Shaping a Minibinder for a Clostridial Acetyltransferase

The binder covers a surface made mostly of beta strands and loops, with two tryptophans, an acidic patch and a strand edge open to backbone pairing. That surface belongs to the [ribosomal protein bS18]-alanine N-acetyltransferase from Clostridia.

The target's sequence: MTIDDVDAVHAIEAATFPVPWSRESFEKEVTENKCARYLVLKEDGDCVAYAGLWLVLDEGHVTNIAVREDRRGLGYGERITRALIQLAADSGLSFLTLECRRSNARAQALYHKLGFRDVGFRKRYYENSEDALIMYLQPLPESHPENDPWLQTE

The starting minibinder, 87 residues long: REVAADFEITGNDDRAVLRIAFRGYRLIPGGLYRIVLYDADGRVIAEYVQEIIGPDRVSILLNRDEVRRVRAQIAAGALRVVVDDLN

Every structure and every effect on binding here comes from computational prediction, with nothing measured. Each mutant changes the binder and is compared with the baseline, the best design so far.

Judge the R57H mutant: does predicted binding drop? No, it holds steady. Binder R57, on strand 5, forms salt bridges with the target's D58 and E59, whereas histidine makes just a hydrogen bond to E59. Pairing charges here appears optional, but with no gain we keep arginine.

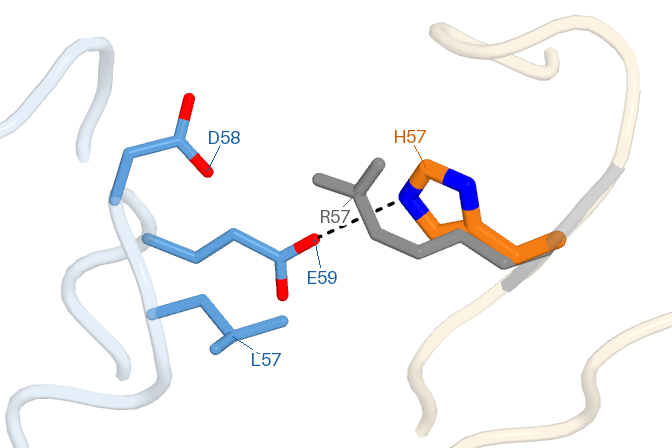
R57H beside target L57, D58 and E59, with the old side chain gray, the new one orange and the target's residues blue. In every panel, a dashed line is a polar contact in that particular model; the discussion ignores those that don't recur across predictions.

Do R15W and S59Y together undermine what the baseline does well? Yes, they weaken predicted binding. Binder R15, on strand 2, lies against target W21 and W54 and hydrogen bonds to N64 and the T63 backbone. Tryptophan touches W21, W54 and T63 but makes neither bond. On strand 5, S59Y trades a hydrogen bond to target E59 for packing against V56, L57, E59 and H61, while binder R19 leaves L57. We cannot divide the blame, and neither change stays.

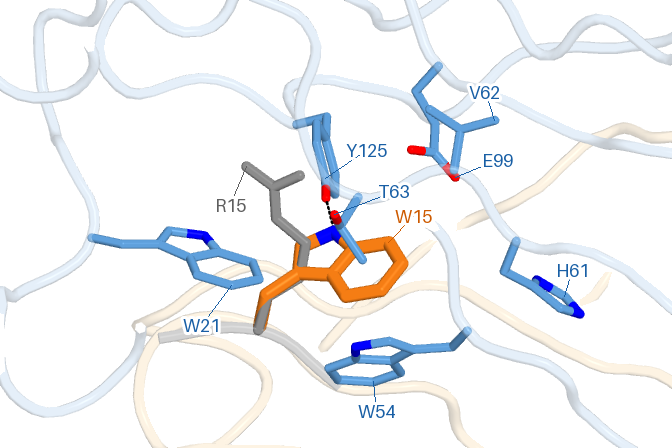
R15W among target W21, W54, H61 and T63.

Up, down or flat: how does R15T affect modelled binding? Flat. Threonine still touches target W21 and W54, though the hydrogen bonds to T63 and N64 disappear. Those bonds therefore seem dispensable, and their loss alone probably does not explain the previous mutant. The baseline stands.

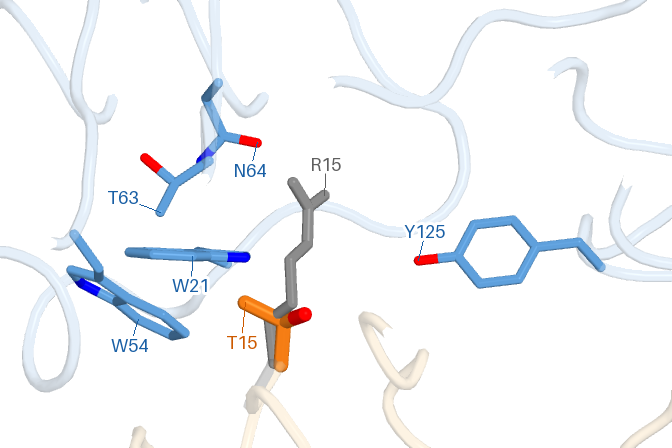
R15T near target W21, W54, T63 and N64.

Consider I53N: is binding expected to fall? No, it stays level. In this binder loop, isoleucine rests on target F95 and Y136. Asparagine keeps Y136 and hydrogen bonds to Q138, while binder V17 loses target V56. A polar contact may offset the lost packing, but isoleucine remains.

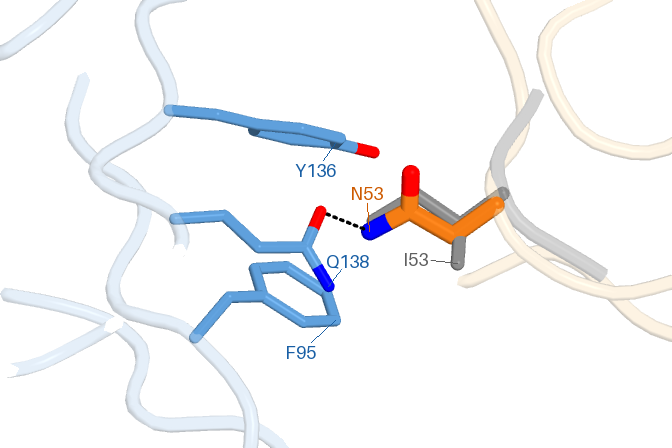
I53N beside target F95, Y136 and Q138.

Does combining R15F with R57Y set the baseline back? Yes, the prediction worsens. Phenylalanine meets target W21, W54 and T63 without arginine's hydrogen bonds, and tyrosine only grazes D58 and E59, giving up the salt bridges. Binder L61 gains contact with target H61. Either change could be responsible, and both are dropped.

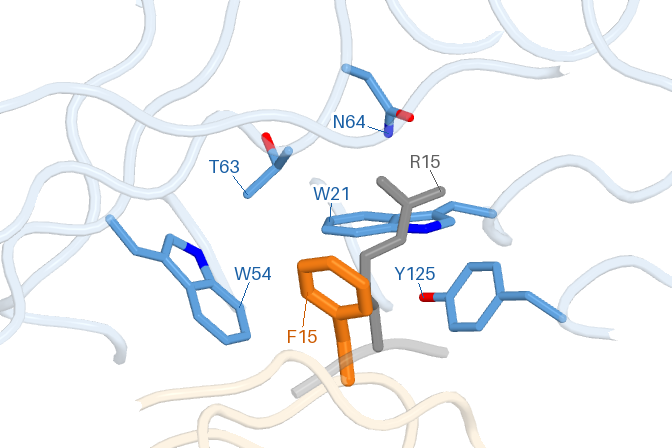
R15F among target W21, W54, T63 and N64.

Up, down or flat: where does G54Y take predicted binding? Up. This loop glycine has no lasting contact with the target. Tyrosine hydrogen bonds to target D58 and leans on F95, and elsewhere binder T10 meets target V56. A ring tipped with a hydroxyl plausibly suits a spot with both aromatic and acidic neighbours. G54Y enters the baseline.

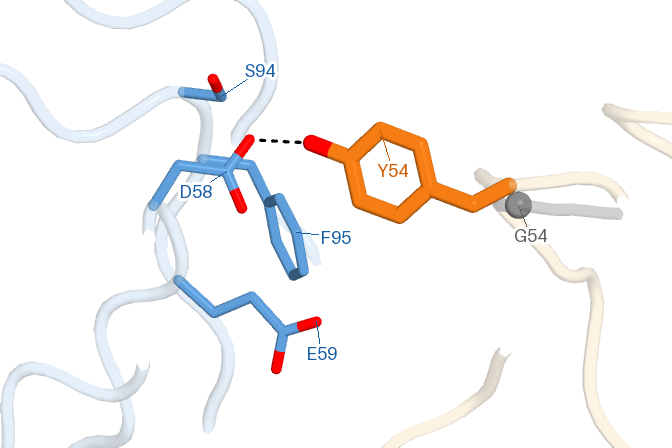
G54Y beside target D58, E59, S94 and F95.

Judge V17I: does computed binding drop? No, it holds. Valine on strand 2 touches target W54, V56 and H61, and the larger isoleucine loses V56. Binder R15 exchanges its bond to target N64 for one to the V62 backbone and a salt bridge with E99, while binder Q50 leaves target I134. The shifts seem to cancel, and valine stays.

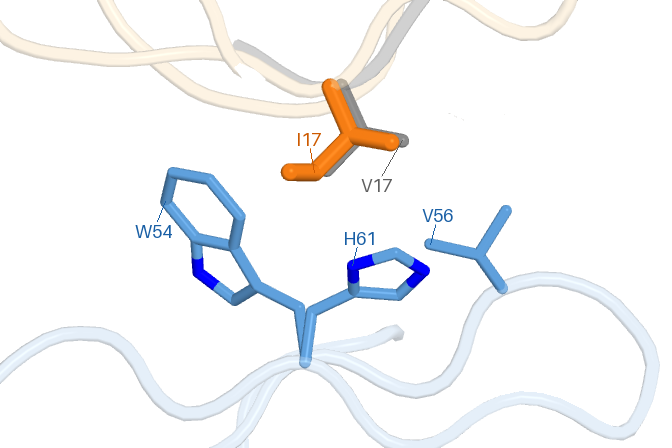
V17I against target W54, V56 and H61.

Does R15Y undermine the baseline? Yes, binding is predicted to weaken. Tyrosine contacts target W21, W54 and T63 and bonds to the V62 backbone, but arginine's hydrogen bonds go, and binder T10 loses target V56. Since threonine does without those bonds, the likelier trouble is fitting a broad, rigid ring here. We keep arginine.

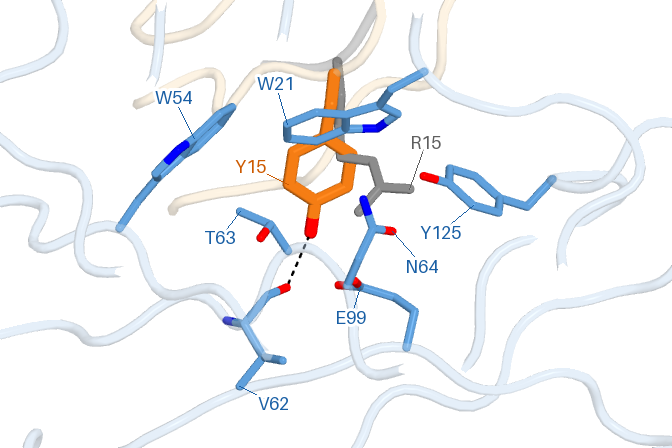
R15Y among target W21, W54, V62 and T63.

Up, down or flat for T10W? Flat, by prediction. On strand 1, tryptophan keeps threonine's contact with target V56 and adds C35, while binder R57 loses its salt bridge to target E59. The extra hydrophobic surface brings no evident net benefit, so threonine remains.

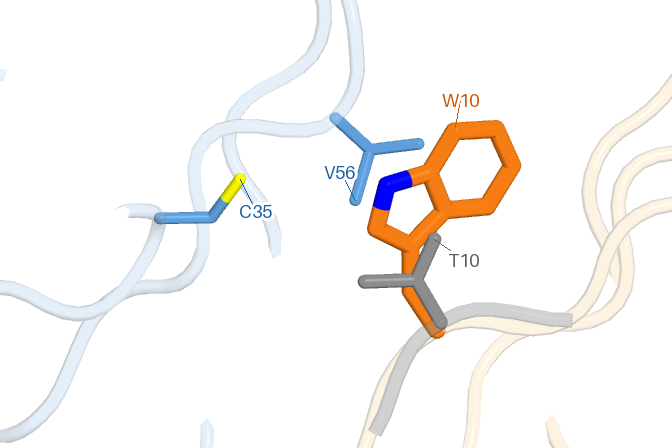
T10W beside target C35 and V56.

Take R15F alone: does predicted binding drop? Yes, it drops. Phenylalanine retains target W21 and W54 but cannot replace arginine's hydrogen bonds, and binder T10 again loses target V56. Threonine touches the same tryptophans without penalty, so ring shape is again the suspect. This change could also account for the earlier decline alongside R57Y, and it is discarded.

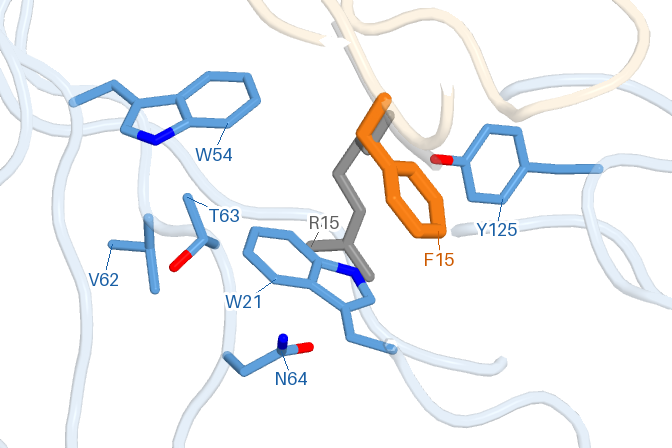
R15F near target W21, W54, V62 and N64.

Does V17N cost the baseline anything? No, modelled binding keeps pace. Asparagine, close to valine in size, preserves contact with target W54 and V56 and turns the H61 contact into a hydrogen bond. Binder Y54, L61 and E66 gain packing against target E59, W54 and Y125 respectively, while binder T10 loses V56. The site apparently accepts a polar group, though we retain valine.

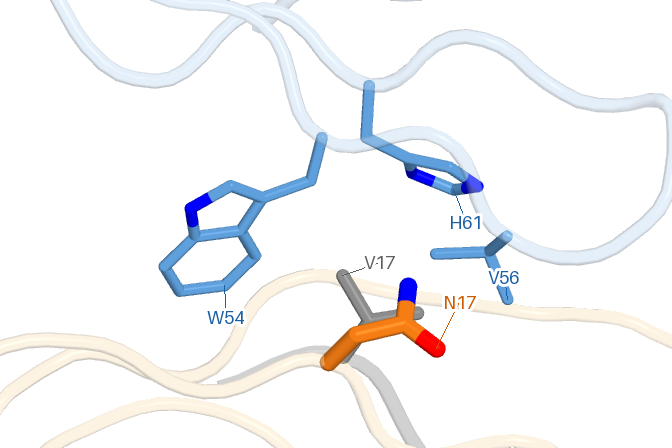
V17N against target W54, V56 and H61.

Up, down or flat: what do Q50I and L61M together do to predicted binding? Up. On strand 4, glutamine touches target I134 and hydrogen bonds to Y136, whereas isoleucine packs against both. On strand 5, methionine keeps leucine's contact with target E99 and adds W54, though a backbone hydrogen bond to R122 is lost. Better hydrophobic fit at either site could explain the gain. Both changes join the baseline, with neither credited alone.

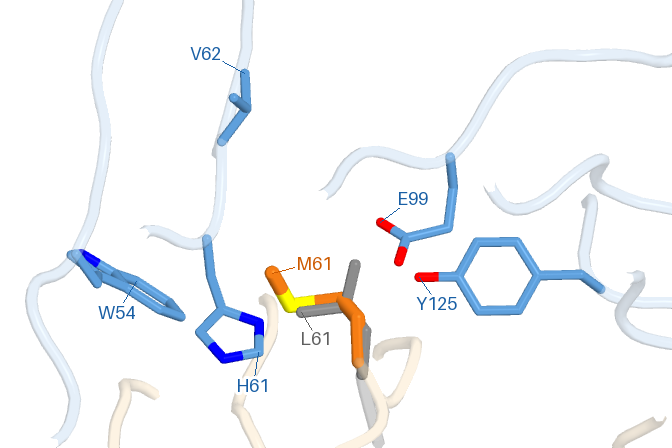
L61M among target W54, H61, E99 and Y125.

Judge R19V: is binding expected to slip? No, it holds steady. Arginine and valine both rest against target L57 from strand 2, which suggests that this contact uses arginine's hydrocarbon stem and has little need of its charge. The baseline is unchanged.

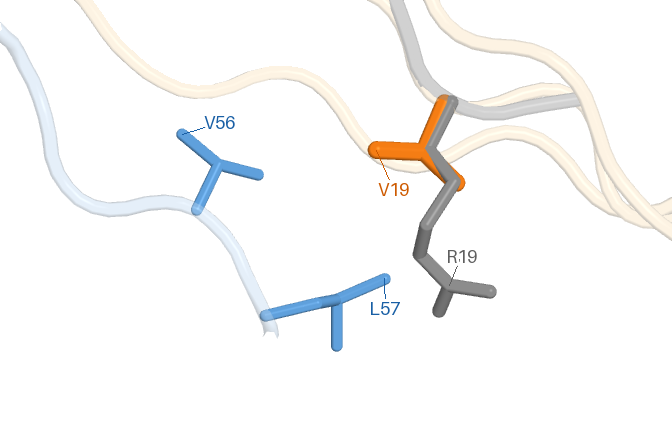
R19V beside target V56 and L57.

Does I50E undo what the baseline has gained? No, it keeps pace in the prediction. Glutamate gives up target I134 but still touches Y136 and adds a hydrogen bond to it. So binder position 50 apparently need not be hydrophobic. That hints at L61M as the source of the paired gain, without proving it. Isoleucine stays.

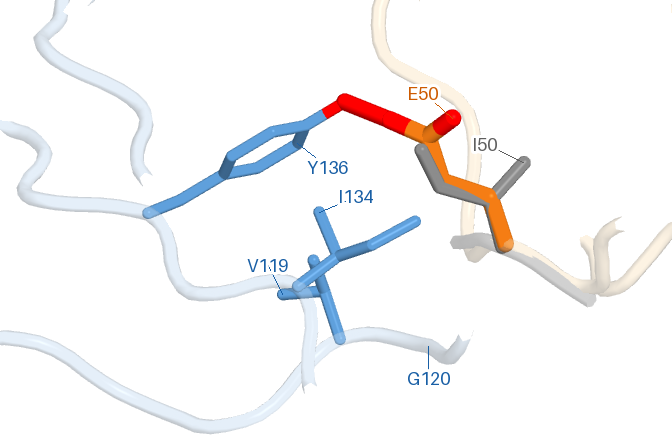
I50E near target V119, G120, I134 and Y136.

Up, down or flat: how does A16V move computed binding? Flat. Alanine and valine alike only brush target W54 from strand 2. Binder E51 gains a backbone hydrogen bond to target Y136, with no clear benefit, and we keep alanine.

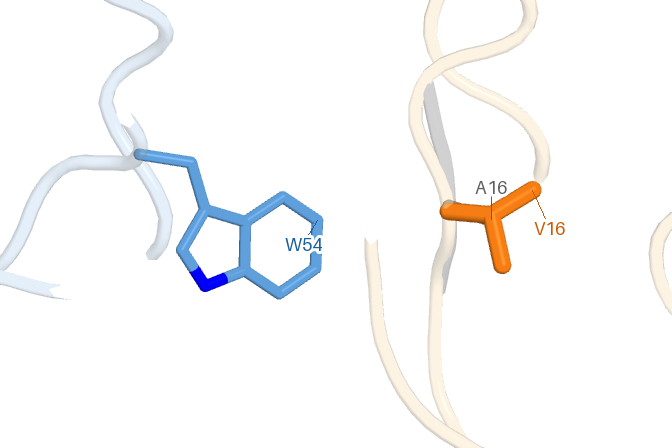
A16V beside target W54.

Consider Y48A: does predicted binding drop? No, it climbs. Tyrosine on strand 4 lies against target R122, while alanine scarcely reaches F121 and R122. Binder Y54 loses target F95, and binder E51 gains the backbone bond to Y136 that also appears, without benefit, in A16V. The contacts do not explain the gain, although removing the ring may let the strand settle. Y48A is carried forward.

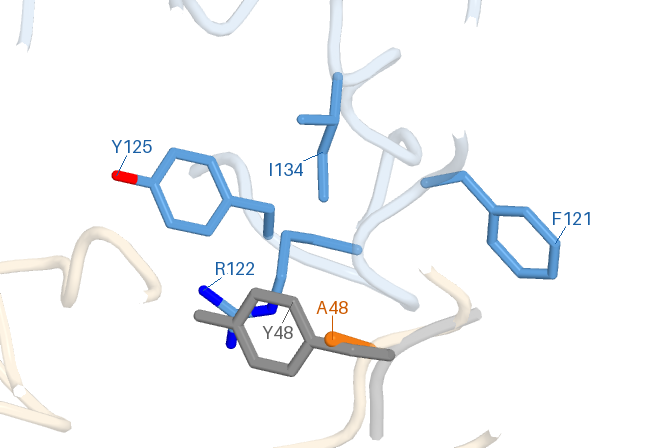
Y48A near target F121, R122, Y125 and I134.

Does R64I undermine this baseline? No, expected binding is about the same. Arginine on the binder's helix hydrogen bonds to the backbone of target P20, while isoleucine merely skims target V19. That bond seems to contribute little, perhaps because water competes for it. Arginine remains.

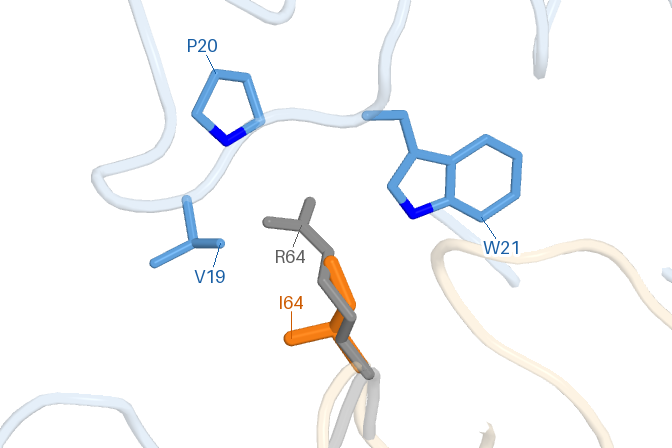
R64I beside target V19, P20 and W21.

Up, down or flat: what is predicted for A48K? Flat. Lysine reaches further than alanine and packs against target R122 and I134. Binder N12 and I50 gain contacts with target S25 and V119 respectively, and binder D14 adds a hydrogen bond to S22. Since a long, flexible chain is tolerated, alanine's advantage over tyrosine probably reflects the missing ring more than small size. Alanine stays.

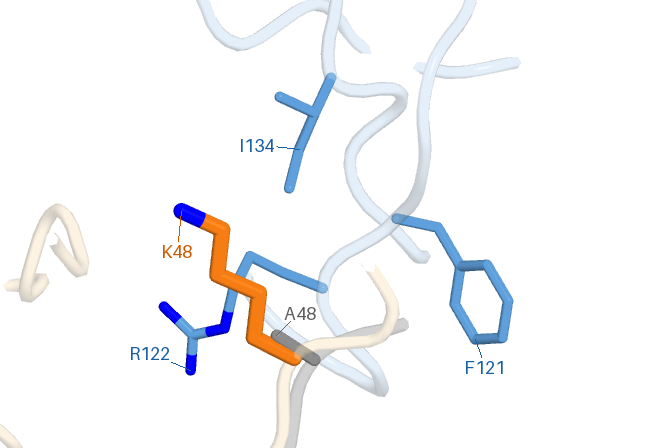
A48K beside target F121, R122 and I134.

The best design overall carries Y48A, Q50I, G54Y and L61M. It is predicted to bind far better than the start, and its interface is modelled with confidence.

Its sequence: REVAADFEITGNDDRAVLRIAFRGYRLIPGGLYRIVLYDADGRVIAEAVIEIIYPDRVSIMLNRDEVRRVRAQIAAGALRVVVDDLN

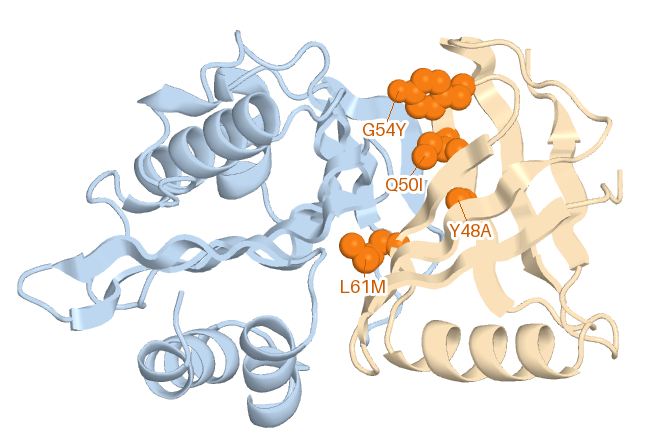
The whole final complex, with the target pale blue, the binder pale orange and the side chains that differ from the start as orange spheres.

So what does this target want from a binder? The modelled interface rests on backbone pairing of binder E47, V49 and E51 with target K123, F121 and V119. Binder D14, N63 and E66 add polar contacts to target S25, Y125 and R122, though no mutant tests any of these positions.

The predictions favor tyrosine at binder position 54, within reach of target D58, and methionine at 61, against target W54 and E99, together with isoleucine or glutamate at 50 beside target Y136. They favor alanine or lysine over tyrosine at binder position 48. At binder position 15, beside the target's two tryptophans, they accept arginine or threonine and count against aromatic rings. Binder positions 10, 16, 17, 19, 53, 57 and 64 tolerate the single changes tried, and added contact alone does not reliably improve predicted binding.